The target is a CheW-like domain-containing protein from Neptuniibacter.

Target sequence: MEPQQVSAQLTSEPEIHTIRHGFMISSYPLMIMENVRAEIVKAPPICSIPSTPEWFAGFINHRGETAPVYDLDRYLQIVDEPKENQEWVLLIDNHPNTVGVLLRQPPNSIVDPVLQTEAVTGFPDVIQQAAGQVYEYASQQWLEVDHHRLFMALKKQF

Starting minibinder sequence: LPFDFNLKTVFQIAQQLFGDLMPEEEIQELKDEVLAEIGPDDEKALEIFVELIKKITKRLRENQ

Folding the sequences together gives this model.
């Protein structure tokens, strides 16, 4: 018997964690699809475009690349005037398909969420039509969102 | 501004926004229409972009 390989491998395997990108839009806990690249940044200056919907925040330059930014809180008409709150942009996907979501709440790292089998209801229609799986994390259900479906639906409403 | 608005930039942006919803050839057709109407002028890049977005979104609604 090799003194440590069998026992230590079973008990000392590297801890592998699944980390997902969670974010809050108003009271709706959402997360990005698995294996989708995402990055959270402090909101840089956003160049707004005249005659576009108010829920289209505009464009940013991120590392020399242009990305559109969507304001889902405004799309859902849930924007209150929070005093002095910091904003972030959640950048999703790779260039040239990178898209941003404007956040008014701190982003969440979701560690080892538990897949749920039941469907959830009560999400806005634009989000529900892009829904993936539901996960439990920190005593809360997080709805996986397919960003391609979500932003396609928004772009059709320009 | 985080970048300069010129024709190259606004057309790149239009392609980024709508390239997954419309064939590149169809977007090019609409770009050509706007350029014929307004002229290829970098100083009018925002006006050209707004008109292009209107044409793209109209075409998308007609195809639905």
């Amino acid at each position: 018997m090799e003194p440590q390989q069998v026992s230590a491998q079973l008990t000392s395997e590297p801890e592998i964690h699944t980390i997902r990108h969670g974010f809050m839009i108003s009271s709706y806990p959402l997360m990005i699809m698995e294996n989708v690249r995402a990055e959270i940044v402090k909101a840089p200056p956003i160049c707004s475009i005249p005659s576009t919907p108010e829920w289209f925040a505009g464009f940013i330059n991120h590392r020399g690349e242009t990305a559109p930014v969507y304001d889902l809180d405004r799309y859902l008409q849930i924007v209150d005037e929070p005093k002095e709150n910091q904003e972030w942009v959640l950048l999703i996907d790779n260039h040239p398909n990178t898209v941003g979501v404007l956040l008014r709440q701190p982003p969440n790292s979701i560690v080892d969420p538990v897949l749920q089998t039941e469907a959830v209801t009560g999400f806005p229609d634009v989000i529900q039509q892009a829904a993936g799986q539901v996960y439990e994390y920190a005593s809360q259900q997080w709805l996986e969102v397919d960003h391609h479906r979500l932003f396609m639906a928004l772009k059709k409403q320009f | 501004l985080p970048f300069d608005f010129n024709l190259k930039t606004v057309f790149q942006i239009a392609q980024q926004l709508f390239g997954d919803l419309m064939p590149e050839e169809e977007i090019q057709e609409l770009k050509d229409e706007v350029l014929a109407e307004i002229g290829p002028d970098d100083e009018k890049a925002l006006e050209i972009f707004v008109e292009l977005i209107k044409k793209i979104t109209k075409r998308l609604r007609e195809n639905q």

All structures and mutation effects described here come from computational prediction, not from measurement.

## Position 21

Mutating binder Leu21 to Lys sharply decreases predicted affinity. In the starting design, which serves as the first template, this loop leucine rests against Met152, Lys155 and Lys156 on a target helix. The variant has no reliable pose, plausibly because it trades a nonpolar contact for a positive charge beside the target's lysines. The template is unchanged.

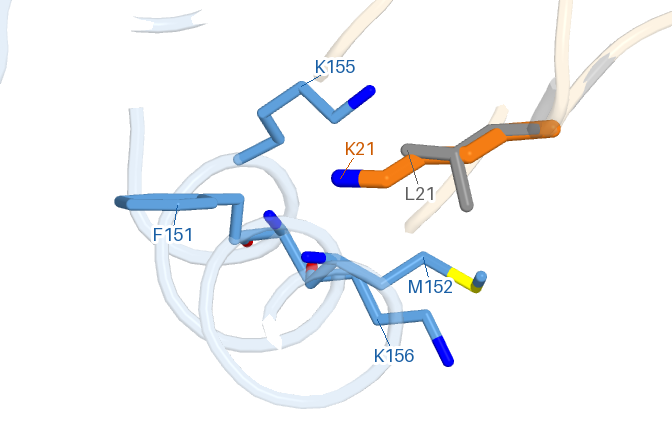
Leu21 to Lys is laid onto the earlier pose near target Met152, Lys155 and Lys156, with the old side chain gray, the new one orange and target residues blue. The close-ups each come from a single predicted structure, whose polar contacts are dashed; some don't hold up in repeat predictions, and the text doesn't count them.

## Positions 31 and 49

With Lys31 to Leu and Phe49 to Leu, the variant outperforms the template in silico. Position 31, in the binder's second helix, makes no consistent target contact before or after. In the third helix, Leu49 keeps the phenylalanine's contact with target Ile49 but no longer reaches Phe59. Elsewhere, binder Asp20 gains target Met152, while binder Phe5, Leu17 and Ile53 lose some packing.

These contacts do not explain the gain, and neither mutation can be credited alone. Both are carried forward.

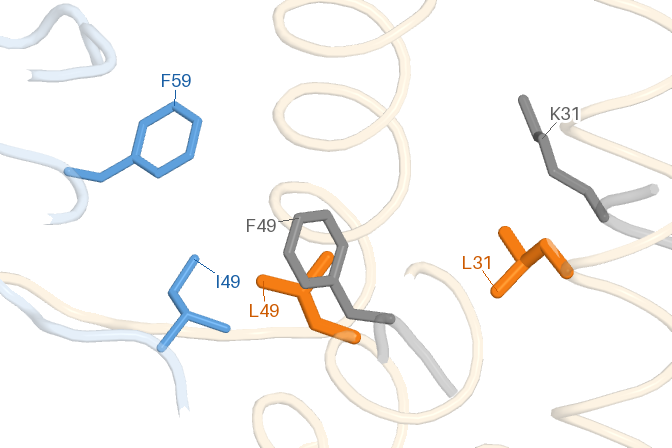
Phe49 to Leu and Lys31 to Leu are shown with target Ile49 and Phe59.

## Positions 3 and 50

Phe3 to Leu together with Val50 to Leu is predicted to bind much worse. Phe3, in the binder's opening loop, lies across target strand residues Phe59, Ile60, Asn61 and Thr66, whereas Leu3 finds no lasting contact. Position 50 merely shifts from target Pro50 to Ser51. Losing the broad aromatic surface is the likelier cause, although the pair does not isolate it. Neither mutation is kept.

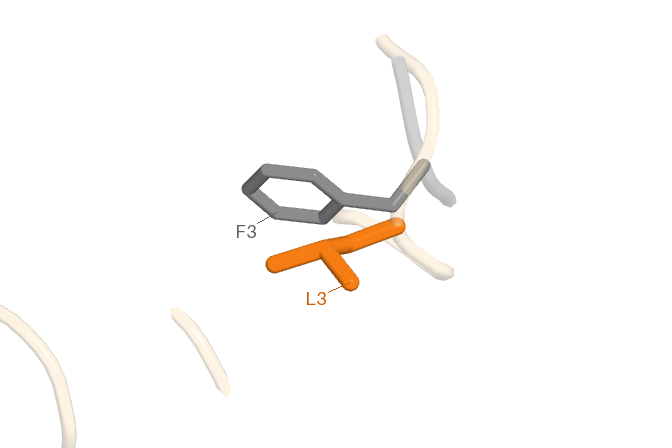
Phe3 to Leu is shown with the old binder laid onto the new pose and no target residue close enough to draw.

## Positions 16 and 61

Predicted affinity decreases when Gln16 to Met is combined with Arg61 to Gln. Binder Gln16 hydrogen-bonds to target Thr66, including its backbone. Methionine nestles against Phe59, Thr66 and Pro68 but cannot replace those bonds. Likewise, Arg61 bonds to the backbone of target Phe158, which the shorter glutamine only grazes. Added nonpolar contact apparently fails to make up for the lost polar ones, and the template stays.

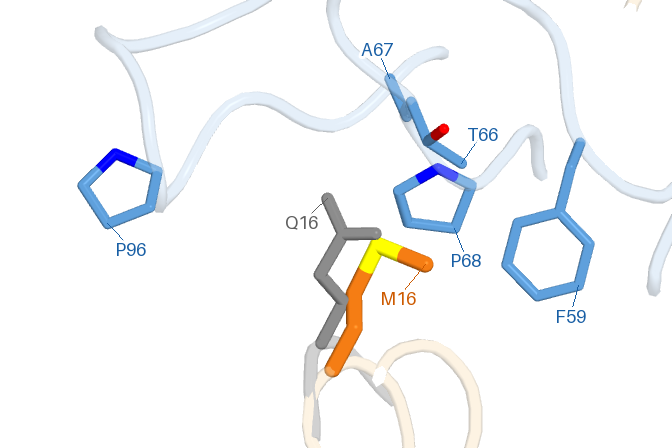
Gln16 to Met is shown near target Phe59, Thr66 and Pro68.

## Position 17

The Leu17 to Tyr variant underperforms badly in silico and is discarded. Leu17, in the binder's first helix, packs against target Phe56 and Phe59 while its backbone hydrogen-bonds to Lys155. With tyrosine, no dependable pose emerges. A rigid ring tipped with a hydroxyl may be too bulky or too polar for this aromatic site.

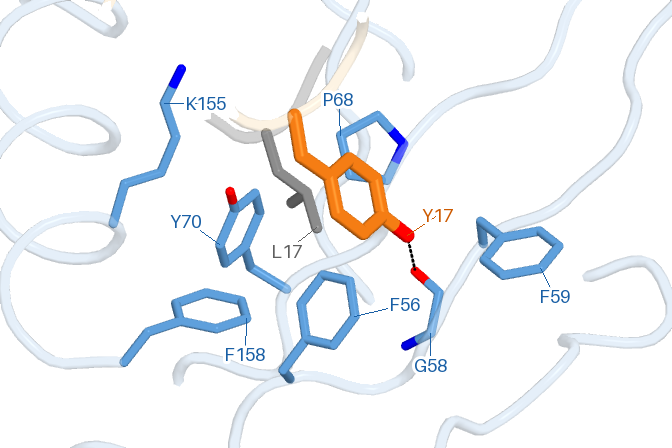
Leu17 to Tyr is shown among target Phe56, Phe59, Lys155 and Phe158.

## Position 13

Changing Ile13 to Met increases predicted affinity. The template's isoleucine, also in the first helix, touches target Phe59, and methionine reaches Thr66 as well. Binder Leu17 gains contact with target Phe158, although Phe3 loses Thr66. A longer, unbranched side chain probably adapts better to this strand surface. Met13 joins the template.

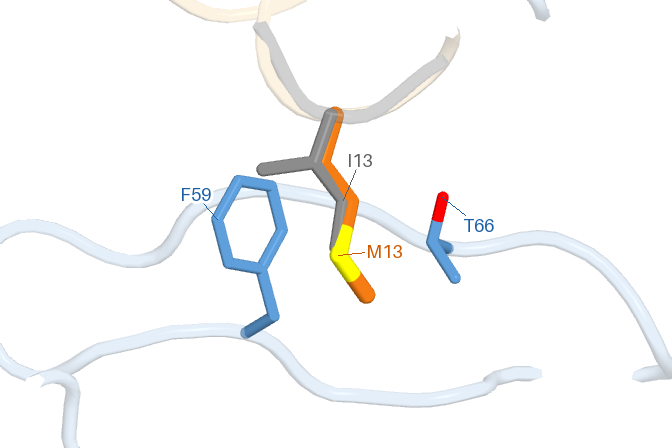
Ile13 to Met is shown beside target Phe59 and Thr66.

## Position 17 again

Leu17 to Lys is predicted to bind far worse. The leucine now sits against target Phe56, Phe59 and Phe158, and replacing it again leaves the pose uncertain. Burying a charge among these rings, close to target Lys155, is likely to be costly. Leucine stays.

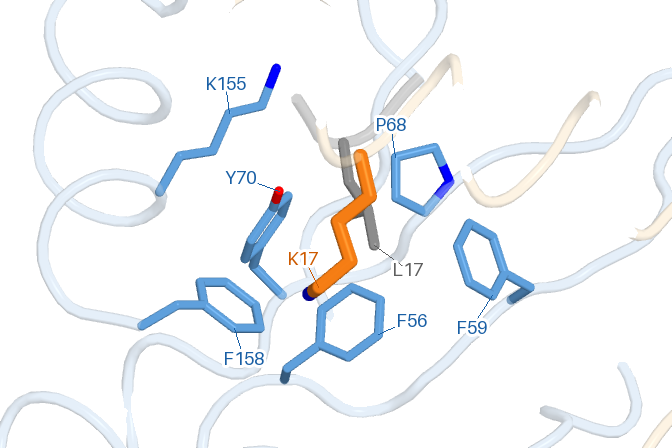
Leu17 to Lys is shown among target Phe56, Phe59, Lys155 and Phe158.

## Positions 6 and 35

A variant carrying Asn6 to Asp and Leu35 to Ile outperforms the template in silico. Neither position, in the opening loop and second helix respectively, touches the target consistently in either design. The only contact change is a lost hydrogen bond from binder Gln12 to target Thr66, which does not account for the improvement. An effect on the binder's own fold is possible. Both mutations enter the template.

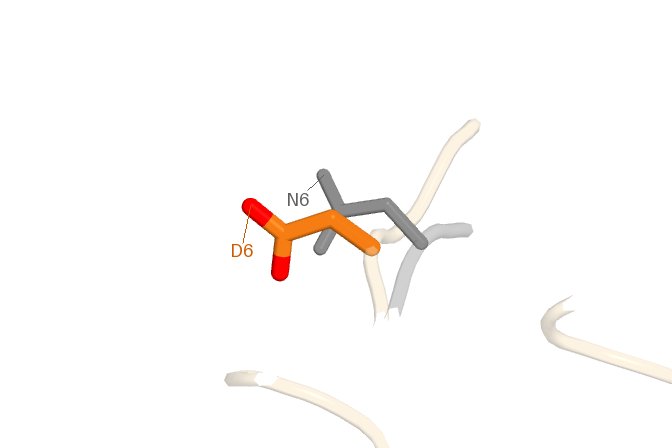
Asn6 to Asp is shown with no target residue near enough to draw.

## Positions 17 and 18

Pairing Leu17 to Met with Phe18 to Glu causes a large decrease in predicted affinity. The binder shifts, moving Met17 onto target Cys47, Phe59 and Ile60. Phe18 had packed against target Phe158, but Glu18 only brushes Asn61. Binder Pro2 loses target Pro45 and Ile46, and Gln16 loses its bond to the Thr66 backbone. Replacing an aromatic contact with a charge may dislodge the helix, though either mutation could contribute. Both are dropped.

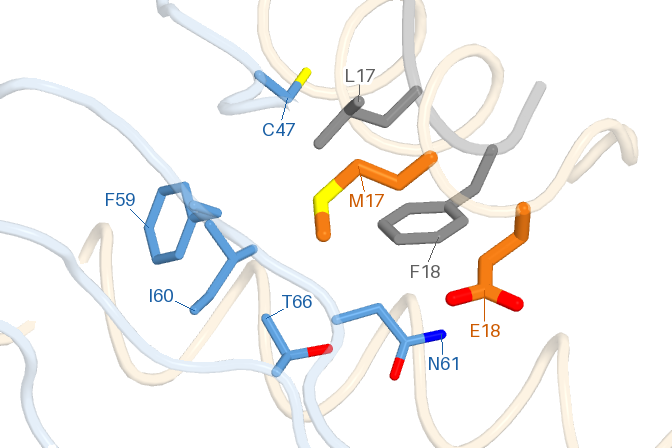
Leu17 to Met and Phe18 to Glu are shown near target Cys47, Phe59, Ile60 and Asn61, with the old binder laid onto the new pose.

## Position 20

Asp20 to Asn leaves predicted affinity about the same. This loop residue keeps its packing with target Met152 but gives up a salt bridge to Lys155, while the backbone of binder Gln16 gains a hydrogen bond to that lysine. The new bond may compensate, or the salt bridge may contribute little. The template retains Asp20.

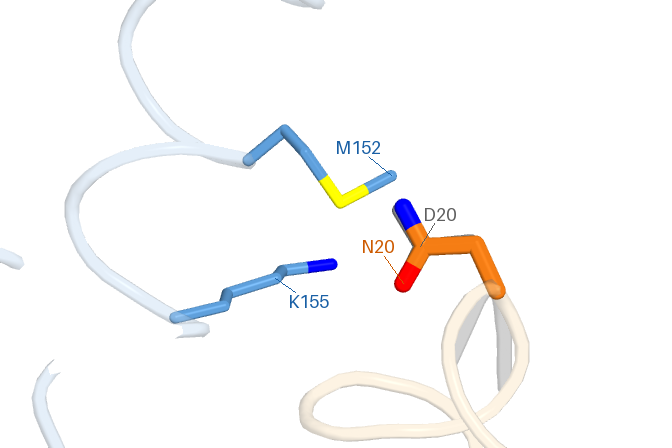
Asp20 to Asn is shown beside target Met152 and Lys155.

## Positions 5 and 31

With Phe5 to Met and Leu31 to Met, the variant matches the template in silico. Either side chain at position 5 only skims target Cys47, and position 31 still has no regular target partner. Binder Leu46 gains target Pro50 as Pro2 loses Ile46. Such peripheral swaps seem to matter little, and neither is adopted.

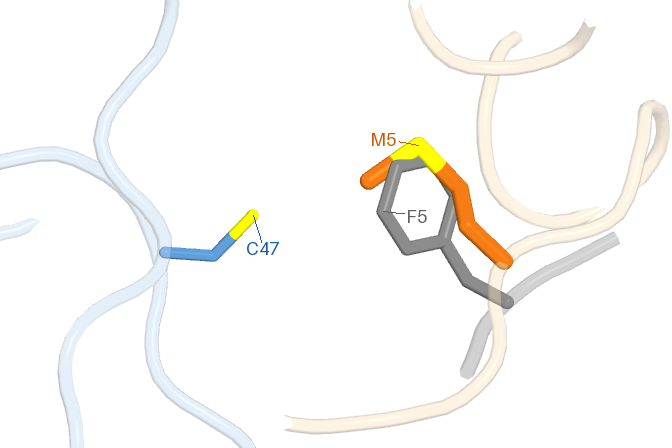
Phe5 to Met is shown near target Cys47.

## Positions 21 and 54

Leu21 to Phe plus Lys54 to Pro is predicted to bind about as well as the template. Phe21 covers the same target residues as leucine, Met152, Lys155 and Lys156, suggesting room for a larger nonpolar group where lysine was poorly tolerated. Pro54 gives up a faint contact with target Ser51.

Proline can distort a helix, and hydrogen bonds from binder Leu17 and Arg61 disappear, so opposing effects could be cancelling. The template stands.

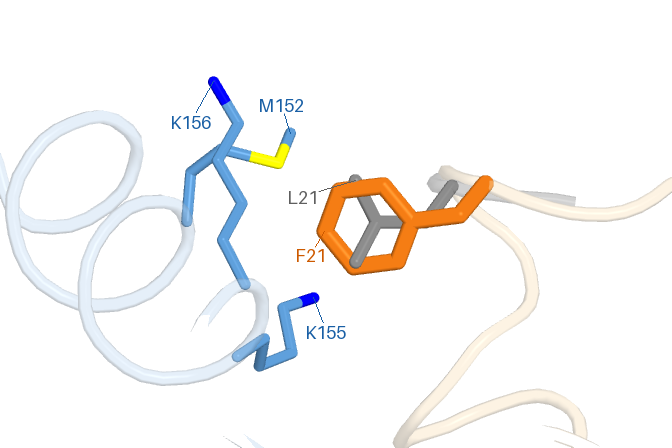
Leu21 to Phe is shown against target Met152, Lys155 and Lys156.

## Positions 17 and 50

Combining Leu17 to Met with Val50 to Phe underperforms in silico. Met17 preserves the leucine's contacts with target Phe56, Phe59, Phe158 and Lys155, and Phe50 meets target Pro50 as valine did. The contacts therefore do not explain the decline. They do show that Met17 can stay in place, hinting that Glu18 contributed to the earlier shift. Neither mutation is retained.

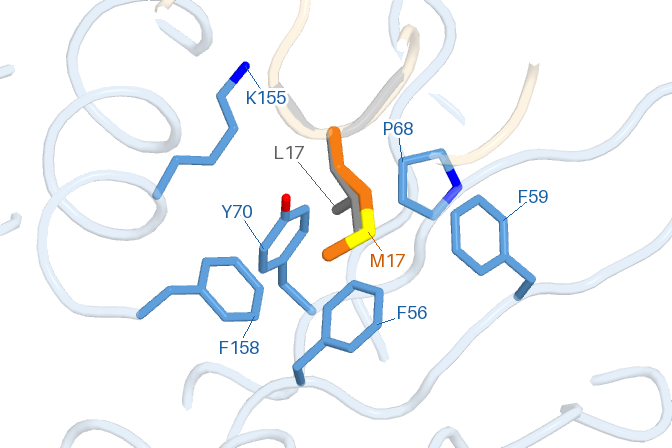
Leu17 to Met is shown among target Phe56, Phe59, Lys155 and Phe158.

## Position 1

Predicted affinity is essentially unchanged by Leu1 to Lys. Both side chains make only glancing contact with target Cys47, although binder Leu17 picks up target Pro68 in the variant. A charge is probably tolerated because this terminal residue can remain in solvent. Leu1 stays in the template.

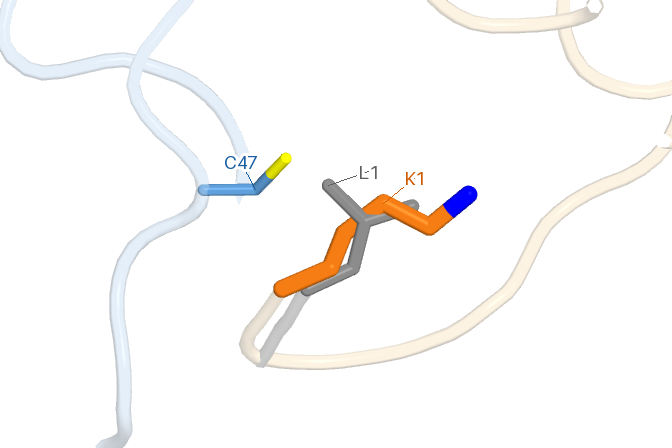
Leu1 to Lys is shown near target Cys47.

## Position 13 again

Reverting Met13 to Ile is predicted to bind much worse. Isoleucine keeps target Phe59 but loses Thr66, and binder Gln16 loses its packing on Pro68. A regained hydrogen bond from binder Gln12 to Thr66 evidently does not compensate. This single mutation supports the inference that methionine's reach matters, and Met13 remains.

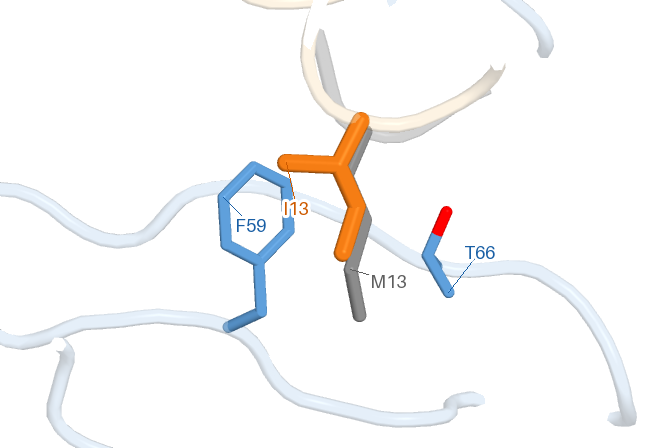
Met13 to Ile is shown beside target Phe59 and Thr66.

## Positions 3 and 46

Phe3 to Gln with Leu46 to Ala brings a steep decrease in predicted affinity. Gln3 holds none of the phenylalanine's contacts with target Cys47, Phe59, Ile60, Asn61 and Thr66, and neighboring Pro2 lets go of the target too. Ala46 loses only marginal contacts with target Ile49 and Pro50. As with Leu3, the ring appears necessary to anchor the loop, though neither replacement is tested alone. The template is kept.

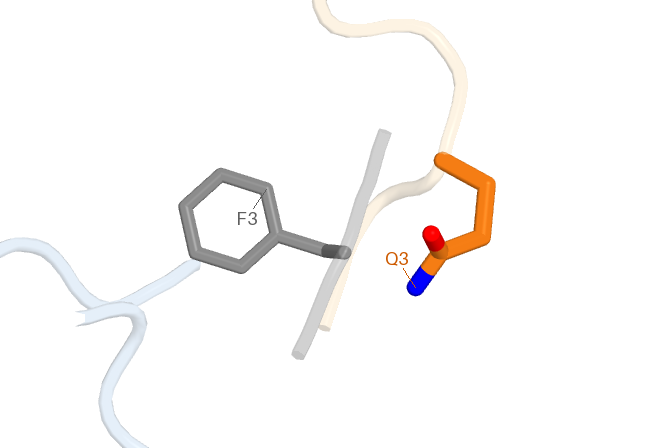
Phe3 to Gln is shown with the old binder laid onto the new pose and no target residue within drawing distance.

## What the predictions favor

The best design is the last template, which carries Asn6 to Asp, Ile13 to Met, Lys31 to Leu, Leu35 to Ile and Phe49 to Leu. It has a confidently modelled interface and is predicted to bind far better than the starting design.

Final sequence: LPFDFDLKTVFQMAQQLFGDLMPEEEIQELLDEVIAEIGPDDEKALEILVELIKKITKRLRENQ

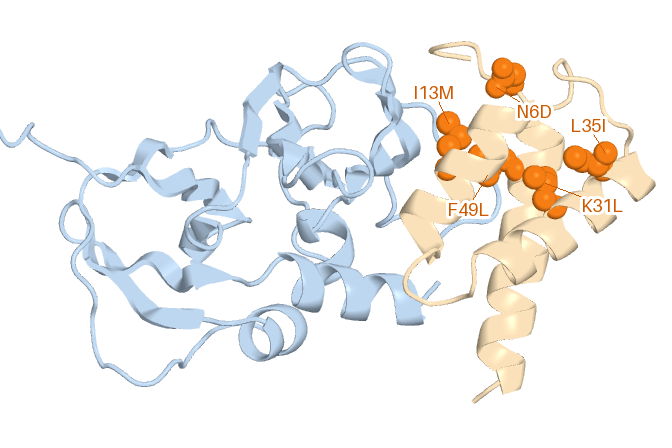
The final complex is shown with the target pale blue, the binder pale orange and side chains that differ from the start as orange spheres.

The predictions favor nonpolar coverage of the target around Phe59. That means an aromatic ring at binder position 3, a flexible methionine at 13 reaching target Thr66, and leucine at 17 against target Phe56, Phe59 and Phe158. Binder Phe18 also covers Phe158, while position 21 suits leucine, or possibly phenylalanine, against the target helix.

Hydrogen bonds from binder Gln16 to target Thr66 and from Arg61 to the Phe158 backbone appear worth preserving, on evidence from a joint mutation. The charge at position 20 seems dispensable, and positions 1 and 5 look permissive. The models argue against lysine at 17 or 21, tyrosine at 17 and isoleucine at 13 and, less directly, against glutamate at 18 or removing the ring at 3.